Target, a phage-related protein from Bacillales: MFIIQNIETEFYLKHNGSESLEHPYIEVACPGDAEAFSSLKHAKYAVTWYCDMFKKWRIIDVYEGKSYVKNKIFEFVLEEAM

Starting antibody Fv, heavy and light chains: VH: EVQLQQSGAELVRAGSSVKMSCKASGYTYTYAIYNWVKQRPGQGLEWIGYIFTSNGNTKYNEKFKGKTTLTVDKSSSTAYMQLRSLTSEDSAVYFCARWELWTPEVLRDYWGQGTTLTVSS VL: DIQMTQTTSSLSASLGDRVTISCRASQDIDFFLNWYQQKPDGTVSLLIYYDDDLESGVPSRFSGSGSGTDYSLTISNLEQEDIATYFCQQQNPEVITFGGGTKLEIK

Predicted complex (target, then binder):
Amino acid sequence: MFIIQNIETEFYLKHNGSESLEHPYIEVACPGDAEAFSSLKHAKYAVTWYCDMFKKWRIIDVYEGKSYVKNKIFEFVLEEAM
Amino acid sequence: EVQLQQSGAELVRAGSSVKMSCKASGYTYTYAIYNWVKQRPGQGLEWIGYIFTSNGNTKYNEKFKGKTTLTVDKSSSTAYMQLRSLTSEDSAVYFCARWELWTPEVLRDYWGQGTTLTVSS
Amino acid sequence: DIQMTQTTSSLSASLGDRVTISCRASQDIDFFLNWYQQKPDGTVSLLIYYDDDLESGVPSRFSGSGSGTDYSLTISNLEQEDIATYFCQQQNPEVITFGGGTKLEIK
């Protein structure tokens, strides 16, 4: 199970549930309200095409405790605490 | 059902400009990307660029920067592509494609019928 | 740029056959790969997105697979309506590229 977080605000993506809105996803404060993505593949697609490209986003694997971010060449890599 | 209607065939002189349209109808989802694609006779598909409907942000294939301007008019549900400084190399069919971005699990992709451009010397 | 190579430019097969069309990327594209069909009348439509997700209304005899740099489209039980040219496309949002296409003809 994967969720998506705005790195700066620490808010999470949630589907807005309305068919006629210009933005199918909104940001919510509570991780329990976040949209769950069934695969890393679909979460990567959501970050790539649905999220504001001028903001930075993290994909969180909830069960494994791993996170993924885009690097400077726009590849998704494991986020390290370094 | 969503349909894309592209503007009619164009015959233009080299050195001039042309502006093509792509009008969408029958859609419910408003968050979308328009892609524009070139196909020369007997050849494959070549990506020109895309534009987001929500904010008008664009990305261009480097080959088409300076040649091409993409715009959208949300009030008329129409995307536009302008090509400038036309040469015979610009003679092609040009497609628009509307990619509706609702969820990663439900993608909707629609293509127009293409606009044929013929550039005469 | 990311180059997409379809080494087979044309392919002939019989009705009912199973065919596989290959596509290779010049670098890892992480499943950001679509397959498109262009009918002889010029009509283009999406078949497969994200390597293996079927677009709505596409028959289940179409399937995609692959990883990294190597991807394929498989068509089982070929039908007359499958006469078309098939293009792969990678979708890095900074640069989108198509393969050269594979023309499929029915014997």

The site centered on a helical stretch of the target containing Lys41, His42, Lys44, Tyr45, Thr48, Trp49 and Tyr50, flanked by loop residues such as Leu21, Phe37 and Met53. At the start, the heavy chain lay against target Trp49, Tyr50 and the neighboring loops, while the light chain covered target Lys41, Lys44 and Tyr45. Residues were numbered sequentially along each chain, not by an antibody convention. None of these antibodies was made or assayed, and all structures and binding effects were computed. Each mutant was compared with the baseline, the best design up to that point.

The heavy-chain p.Ser54Gly mutant was predicted to bind less strongly than the baseline. In CDR-H2, Ser54 had only grazed target Glu22 and His23, and glycine still brushed Glu22. So small a change in contact explained little, although glycine may have loosened the loop.

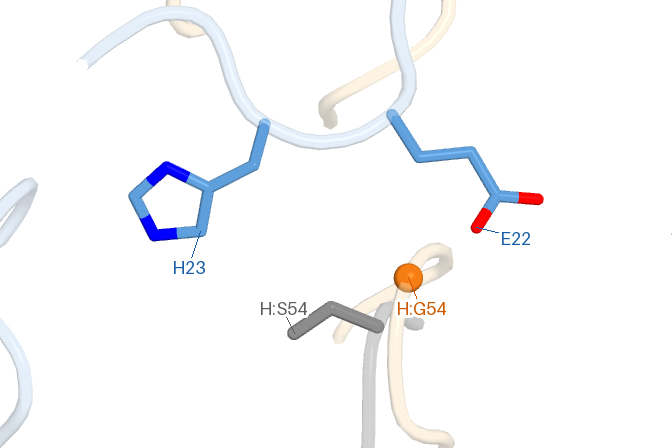
Heavy-chain p.Ser54Gly near target Glu22 and His23, with the old side chain in gray, the new one in orange and target residues in blue. The close-ups each come from a single predicted structure, whose polar contacts are dashed; the discussion ignores those that don't recur across predictions.

With heavy-chain p.Thr103Ser, modelled engagement with the target likely remained steady. This CDR-H3 residue hydrogen-bonded to target Tyr50 through its backbone, which serine did equally well. The threonine methyl group appeared dispensable, but the baseline was retained.

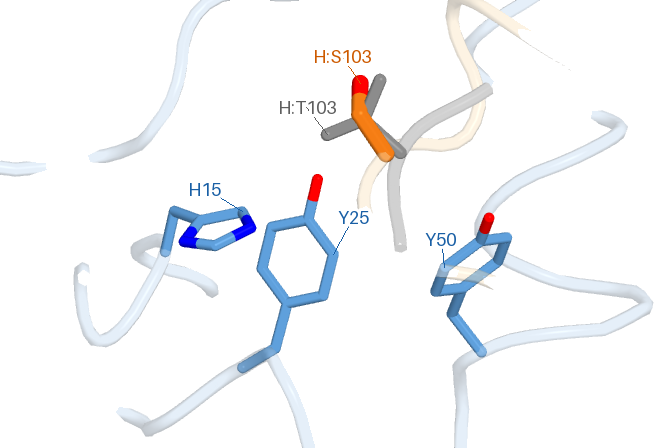
Heavy-chain p.Thr103Ser with target His15, Tyr25 and Tyr50.

The heavy-chain p.Glu105Val mutant showed improved predicted binding and became the baseline. Glu105, in CDR-H3, had rested against target His42 without a salt bridge, whereas valine reached both His42 and Phe37. A compact nonpolar group probably suited this aromatic patch better than a carboxylate. Contacts also shifted elsewhere: heavy-chain Tyr29 met target Leu21, and heavy-chain Thr30 formed a backbone-to-backbone hydrogen bond with it, while the salt bridge from heavy-chain Lys74 to target Glu22 was lost.

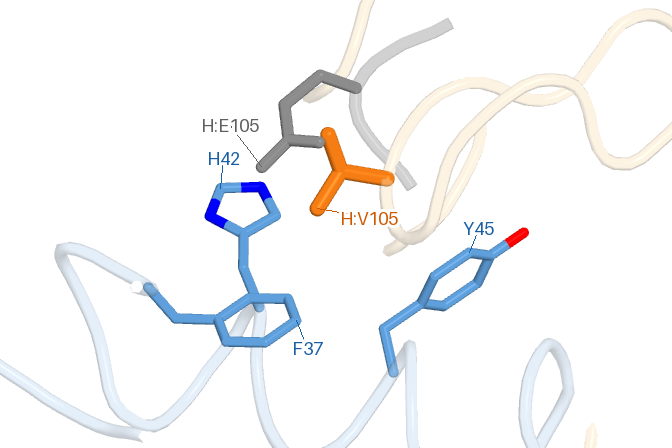
Heavy-chain p.Glu105Val with target Phe37, His42 and Tyr45, the old binder superimposed on the new pose.

Heavy-chain p.Tyr50Ser combined with light-chain p.Tyr50Gln appeared, in the model, to bind far less strongly. In CDR-H2, serine gave up the tyrosine's contact with target Trp49. In CDR-L2, glutamine preserved the hydrogen bonds to target Lys41 and the contact with Tyr45, but no longer reached His42. Both mutations removed an aromatic ring from an aromatic surface, and their separate costs could not be determined.

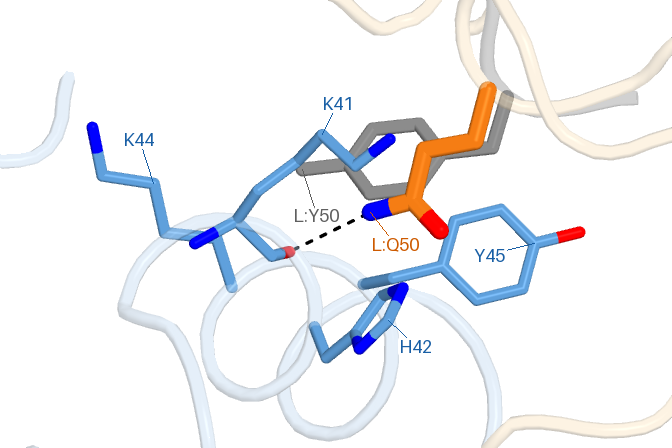
Light-chain p.Tyr50Gln with target Lys41, His42, Lys44 and Tyr45.

For light-chain p.Asp30Glu, predicted engagement likely weakened. Asp30, in CDR-L1, had both nestled against target Lys44 and formed a salt bridge with it. Glutamate kept the bridge and added a hydrogen bond to the backbone of target Phe76, but lost the close packing. The shorter acid seemed the better fit to the lysine.

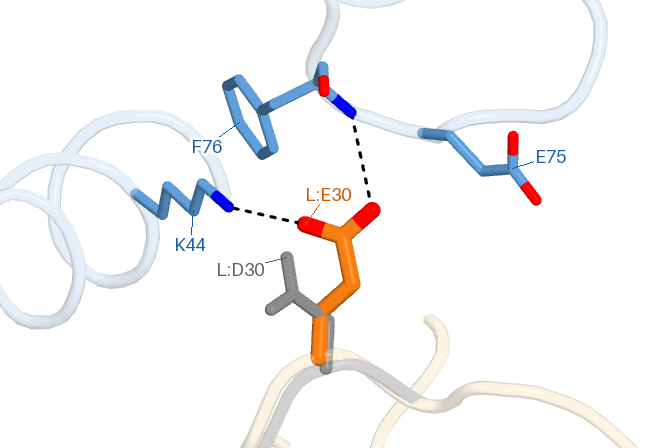
Light-chain p.Asp30Glu with target Lys44, Glu75 and Phe76.

The light-chain p.Asp51Ala mutant showed unchanged predicted binding and was not carried forward. In the baseline, this CDR-L2 aspartate formed a salt bridge with target Lys41, whereas alanine made no stable contact. The bridge may have been redundant, since other CDR-L2 residues also engaged that lysine.

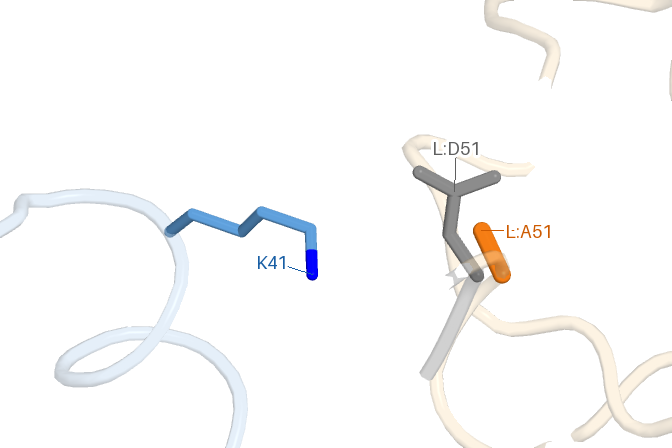
Light-chain p.Asp51Ala beside target Lys41.

The heavy-chain double mutant p.Val105Phe with p.Leu107Thr was expected to bind less strongly than the baseline. Phenylalanine lost the valine's contacts with target Phe37 and His42, and threonine lost the leucine's marginal contact with target Tyr45. Heavy-chain Pro104 also withdrew from target His15 and Glu35. The large ring may have displaced CDR-H3, although neither mutation was examined alone.

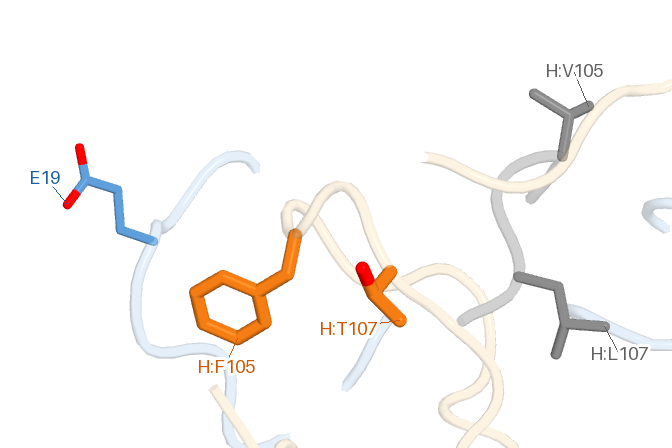
Heavy-chain p.Val105Phe and p.Leu107Thr with target Glu19, the old binder superimposed on the new pose.

With light-chain p.Gln91Asp, computed engagement likely intensified, and this mutant became the baseline. Gln91, in CDR-L3, had simply lain against target Trp49. Aspartate kept that contact and added a hydrogen bond, presumably accepting it from the indole NH. Nearby, light-chain Pro93 gained contact with target Met53. A short acceptor thus appeared well placed beside the tryptophan.

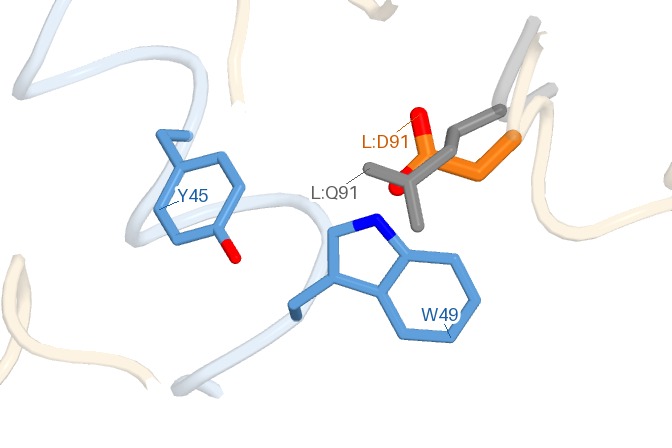
Light-chain p.Gln91Asp with target Tyr45 and Trp49.

The heavy-chain p.Leu101Tyr mutant showed essentially unchanged binding in the model, and leucine was kept. Both side chains at this CDR-H3 position lay against target Tyr45, Trp49 and Tyr50. Hydrophobic bulk seemed sufficient, with no evident benefit from the ring or its hydroxyl.

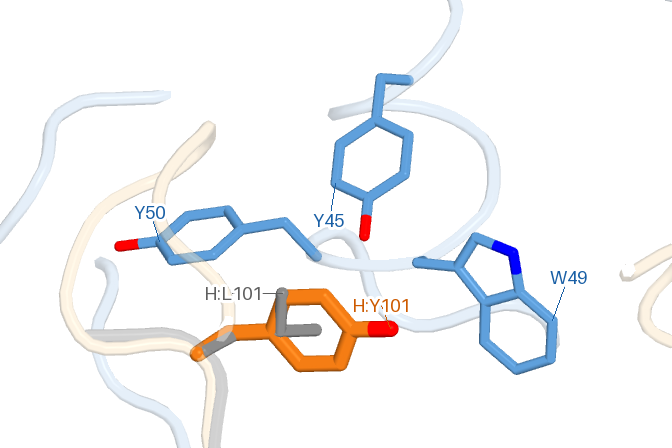
Heavy-chain p.Leu101Tyr with target Tyr45, Trp49 and Tyr50.

Heavy-chain p.Val106Thr together with light-chain p.Asp51Gln was predicted to bind more strongly, and both mutations entered the baseline. Neither valine nor threonine at this CDR-H3 position made a lasting contact with the target. In CDR-L2, glutamine replaced the salt bridge to target Lys41 with a hydrogen bond and side-chain packing. Although only the light-chain mutation visibly altered the interface, this comparison could not assign the gain to it.

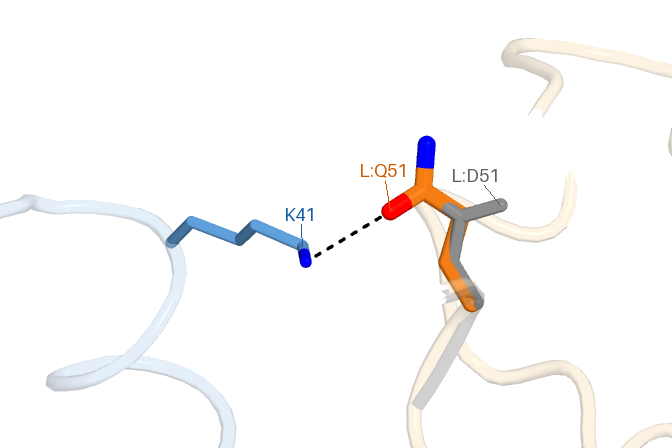
Light-chain p.Asp51Gln beside target Lys41.

After light-chain p.Gln51Ala, predicted engagement likely held steady, and glutamine was retained. Alanine gave up both the hydrogen bond and the packing with target Lys41. It had now matched both aspartate and glutamine here, suggesting that this side chain mattered little. The preceding gain may therefore have owed something to an indirect effect of heavy-chain Thr106, which was never introduced alone.

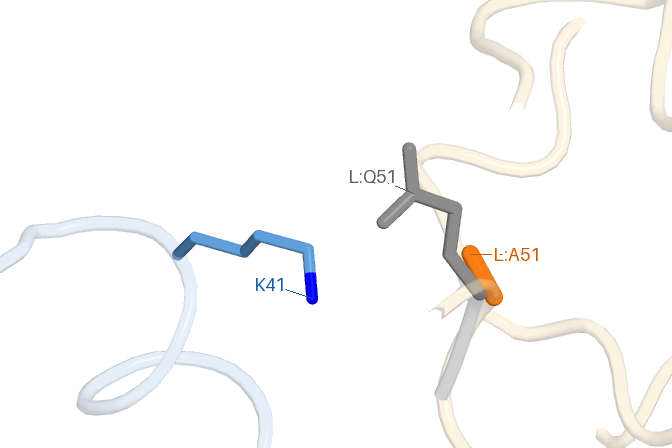
Light-chain p.Gln51Ala beside target Lys41.

The light-chain p.Asp91Glu mutant showed reduced predicted binding. Like aspartate, glutamate touched target Trp49 and hydrogen-bonded to it, so the local contacts did not account for the decline. Farther away, heavy-chain Tyr29 and Thr30 lost contacts with target Leu21. Since aspartate had outperformed both glutamine and glutamate, its shorter length probably mattered, perhaps by letting the antibody sit more favorably.

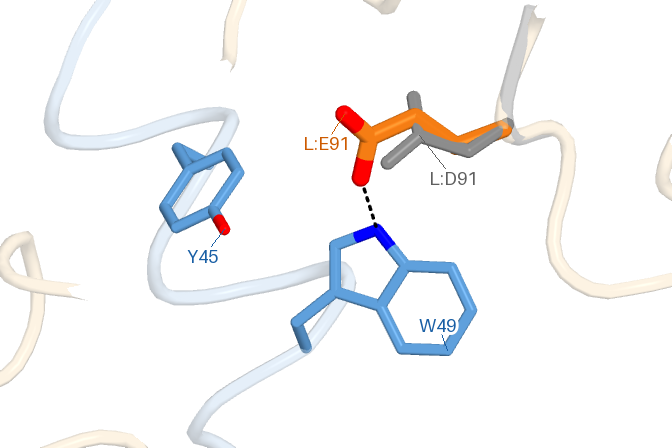
Light-chain p.Asp91Glu with target Tyr45 and Trp49.

The light-chain p.Phe31Ile mutant was modelled as binding far less strongly than the baseline. Phe31, in CDR-L1, had leaned on target Lys41, and isoleucine touched both Lys41 and Tyr45. However, light-chain Tyr49 lost its contact with target Tyr45, and the heavy chain again loosened at target Leu21. The branched side chain may have disturbed neighboring residues, although the contacts did not clearly explain so large a loss.

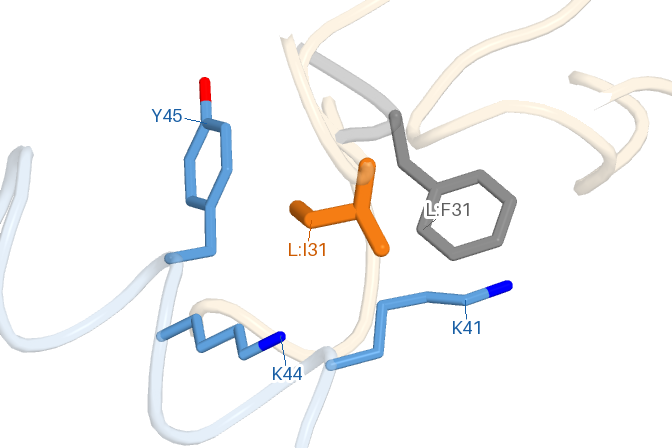
Light-chain p.Phe31Ile with target Lys41, Lys44 and Tyr45.

For light-chain p.Pro93Phe, computed engagement likely stayed about the same, and proline was kept. In CDR-L3, proline had contacted target Thr48, Trp49 and Met53, whereas phenylalanine lay against target Phe74 instead. One hydrophobic contact surface had apparently been traded for another of similar value.

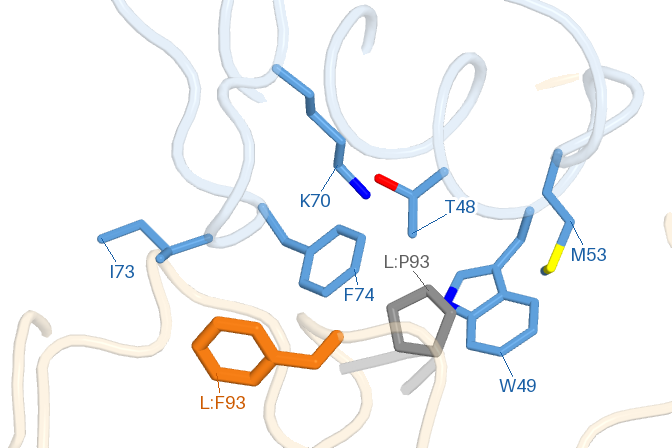
Light-chain p.Pro93Phe with target Thr48, Trp49, Met53 and Phe74.

The light-chain p.Asp53Asn mutant showed weaker binding in the prediction. The CDR-L2 aspartate had hydrogen-bonded to target His42, but asparagine made no persistent contact, and a backbone hydrogen bond from light-chain Tyr50 to target Lys41 also disappeared. As the two side chains were nearly equal in size, the negative charge probably mattered beside this histidine and lysine.

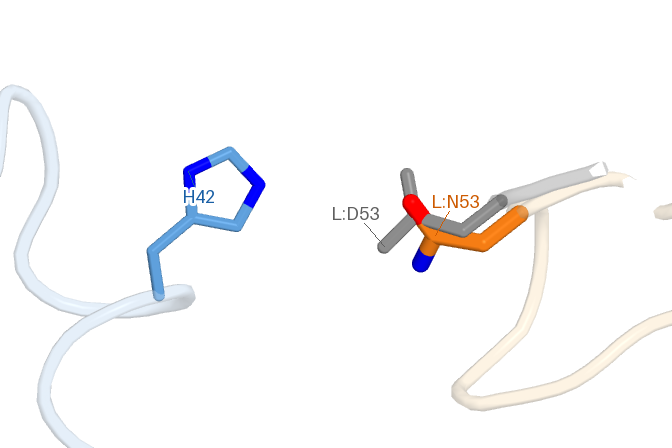
Light-chain p.Asp53Asn beside target His42.

The heavy-chain p.Tyr29Ser mutant was predicted to bind far less strongly. Serine lost the contact that this CDR-H1 tyrosine had made with target Leu21. CDR-H3 also suffered, as heavy-chain Leu101, Pro104 and Val105 lost contacts with target Trp49, Glu35 and His42, respectively. Because the Leu21 contact had lapsed without penalty in other mutants, the ring may have mattered chiefly by supporting the heavy-chain loops.

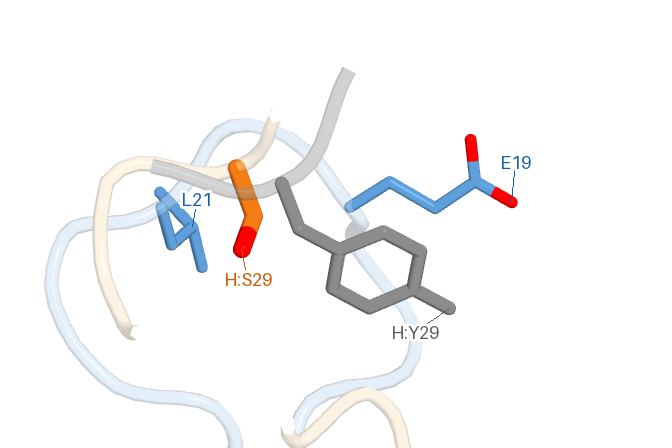
Heavy-chain p.Tyr29Ser with target Glu19 and Leu21.

With light-chain p.Phe32Val, modelled engagement likely fell sharply. The CDR-L1 phenylalanine had spanned target Lys44, Tyr45 and Thr48, none of which valine reliably reached. Light-chain Phe31 and Tyr50 also lost interactions with target Lys41. Hydrophobicity alone seemed insufficient here, and the ring's reach across the helix was probably needed.

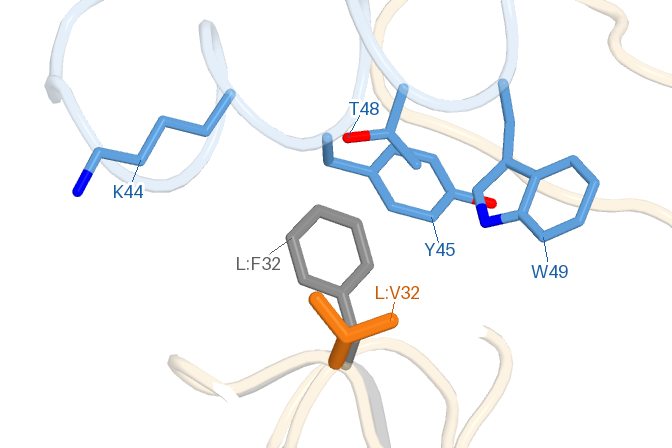
Light-chain p.Phe32Val with target Lys44, Tyr45, Thr48 and Trp49.

The heavy-chain double mutant p.Phe52Lys with p.Pro104Gly showed greatly reduced predicted binding. In CDR-H2, phenylalanine had covered target Met53 and Phe54, while lysine only skimmed Met53. In CDR-H3, proline had sat among target His15, Glu35, Phe37 and Tyr50, while glycine merely approached Tyr25. The hydrogen bond from light-chain Asp91 to target Trp49 was also lost. A charge on a hydrophobic patch and a more flexible loop were both plausible causes, and they could not be separated.

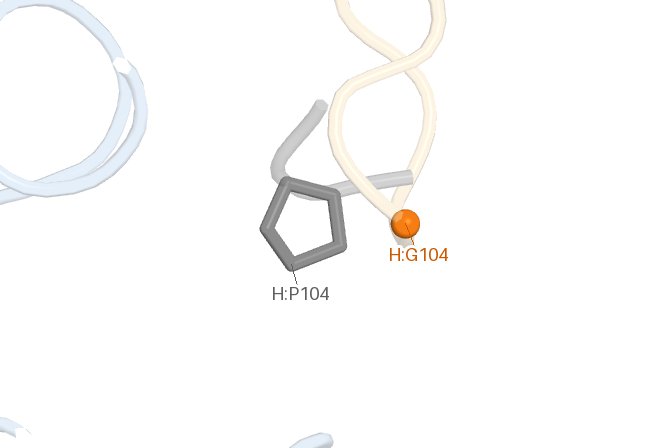
Heavy-chain p.Pro104Gly, with the old binder superimposed on the new pose and no target residue near enough to be drawn.

The best design overall carried heavy-chain p.Glu105Val and p.Val106Thr with light-chain p.Asp51Gln and p.Gln91Asp. It was predicted to bind far better than the starting antibody, and its interface was modelled with confidence.

Its sequences were: VH: EVQLQQSGAELVRAGSSVKMSCKASGYTYTYAIYNWVKQRPGQGLEWIGYIFTSNGNTKYNEKFKGKTTLTVDKSSSTAYMQLRSLTSEDSAVYFCARWELWTPVTLRDYWGQGTTLTVSS VL: DIQMTQTTSSLSASLGDRVTISCRASQDIDFFLNWYQQKPDGTVSLLIYYQDDLESGVPSRFSGSGSGTDYSLTISNLEQEDIATYFCQQDNPEVITFGGGTKLEIK

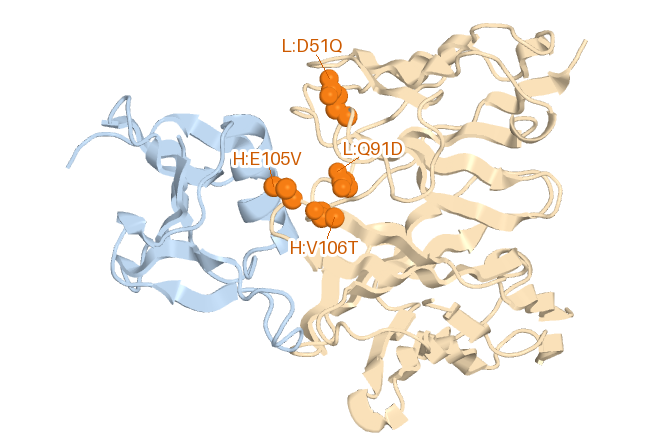
The whole final complex, with the target in pale blue, the antibody in pale orange and side chains differing from the start as orange spheres.

Overall, the predictions favored close nonpolar coverage of the target's aromatic helix, supplemented by short acidic side chains. Target Trp49 was central, enclosed by heavy-chain Ile33, Tyr50, Trp99 and Leu101 and hydrogen-bonded by light-chain Asp91. Target Phe37 and His42 were best met by a compact hydrophobic residue at heavy-chain position 105. Aromatic rings were preferred at light-chain positions 31 and 32, against target Lys41, Lys44 and Tyr45, and at heavy-chain position 29, beside target Leu21. Double mutants also supported keeping Tyr50 in both chains and heavy-chain Phe52 and Pro104, though without establishing their individual importance. Aspartate was favored at light-chain position 30 for target Lys44 and at light-chain position 53 for target His42.

Heavy-chain positions 101 and 103 and light-chain positions 51 and 93 tolerated the substitutions examined. The predictions argued against shrinking the interface aromatics, lengthening light-chain Asp30 or Asp91, neutralizing light-chain Asp53, and placing glycine at heavy-chain position 54. On this target, an added contact did not reliably raise predicted affinity, and side-chain length and shape appeared to matter as much as chemical class.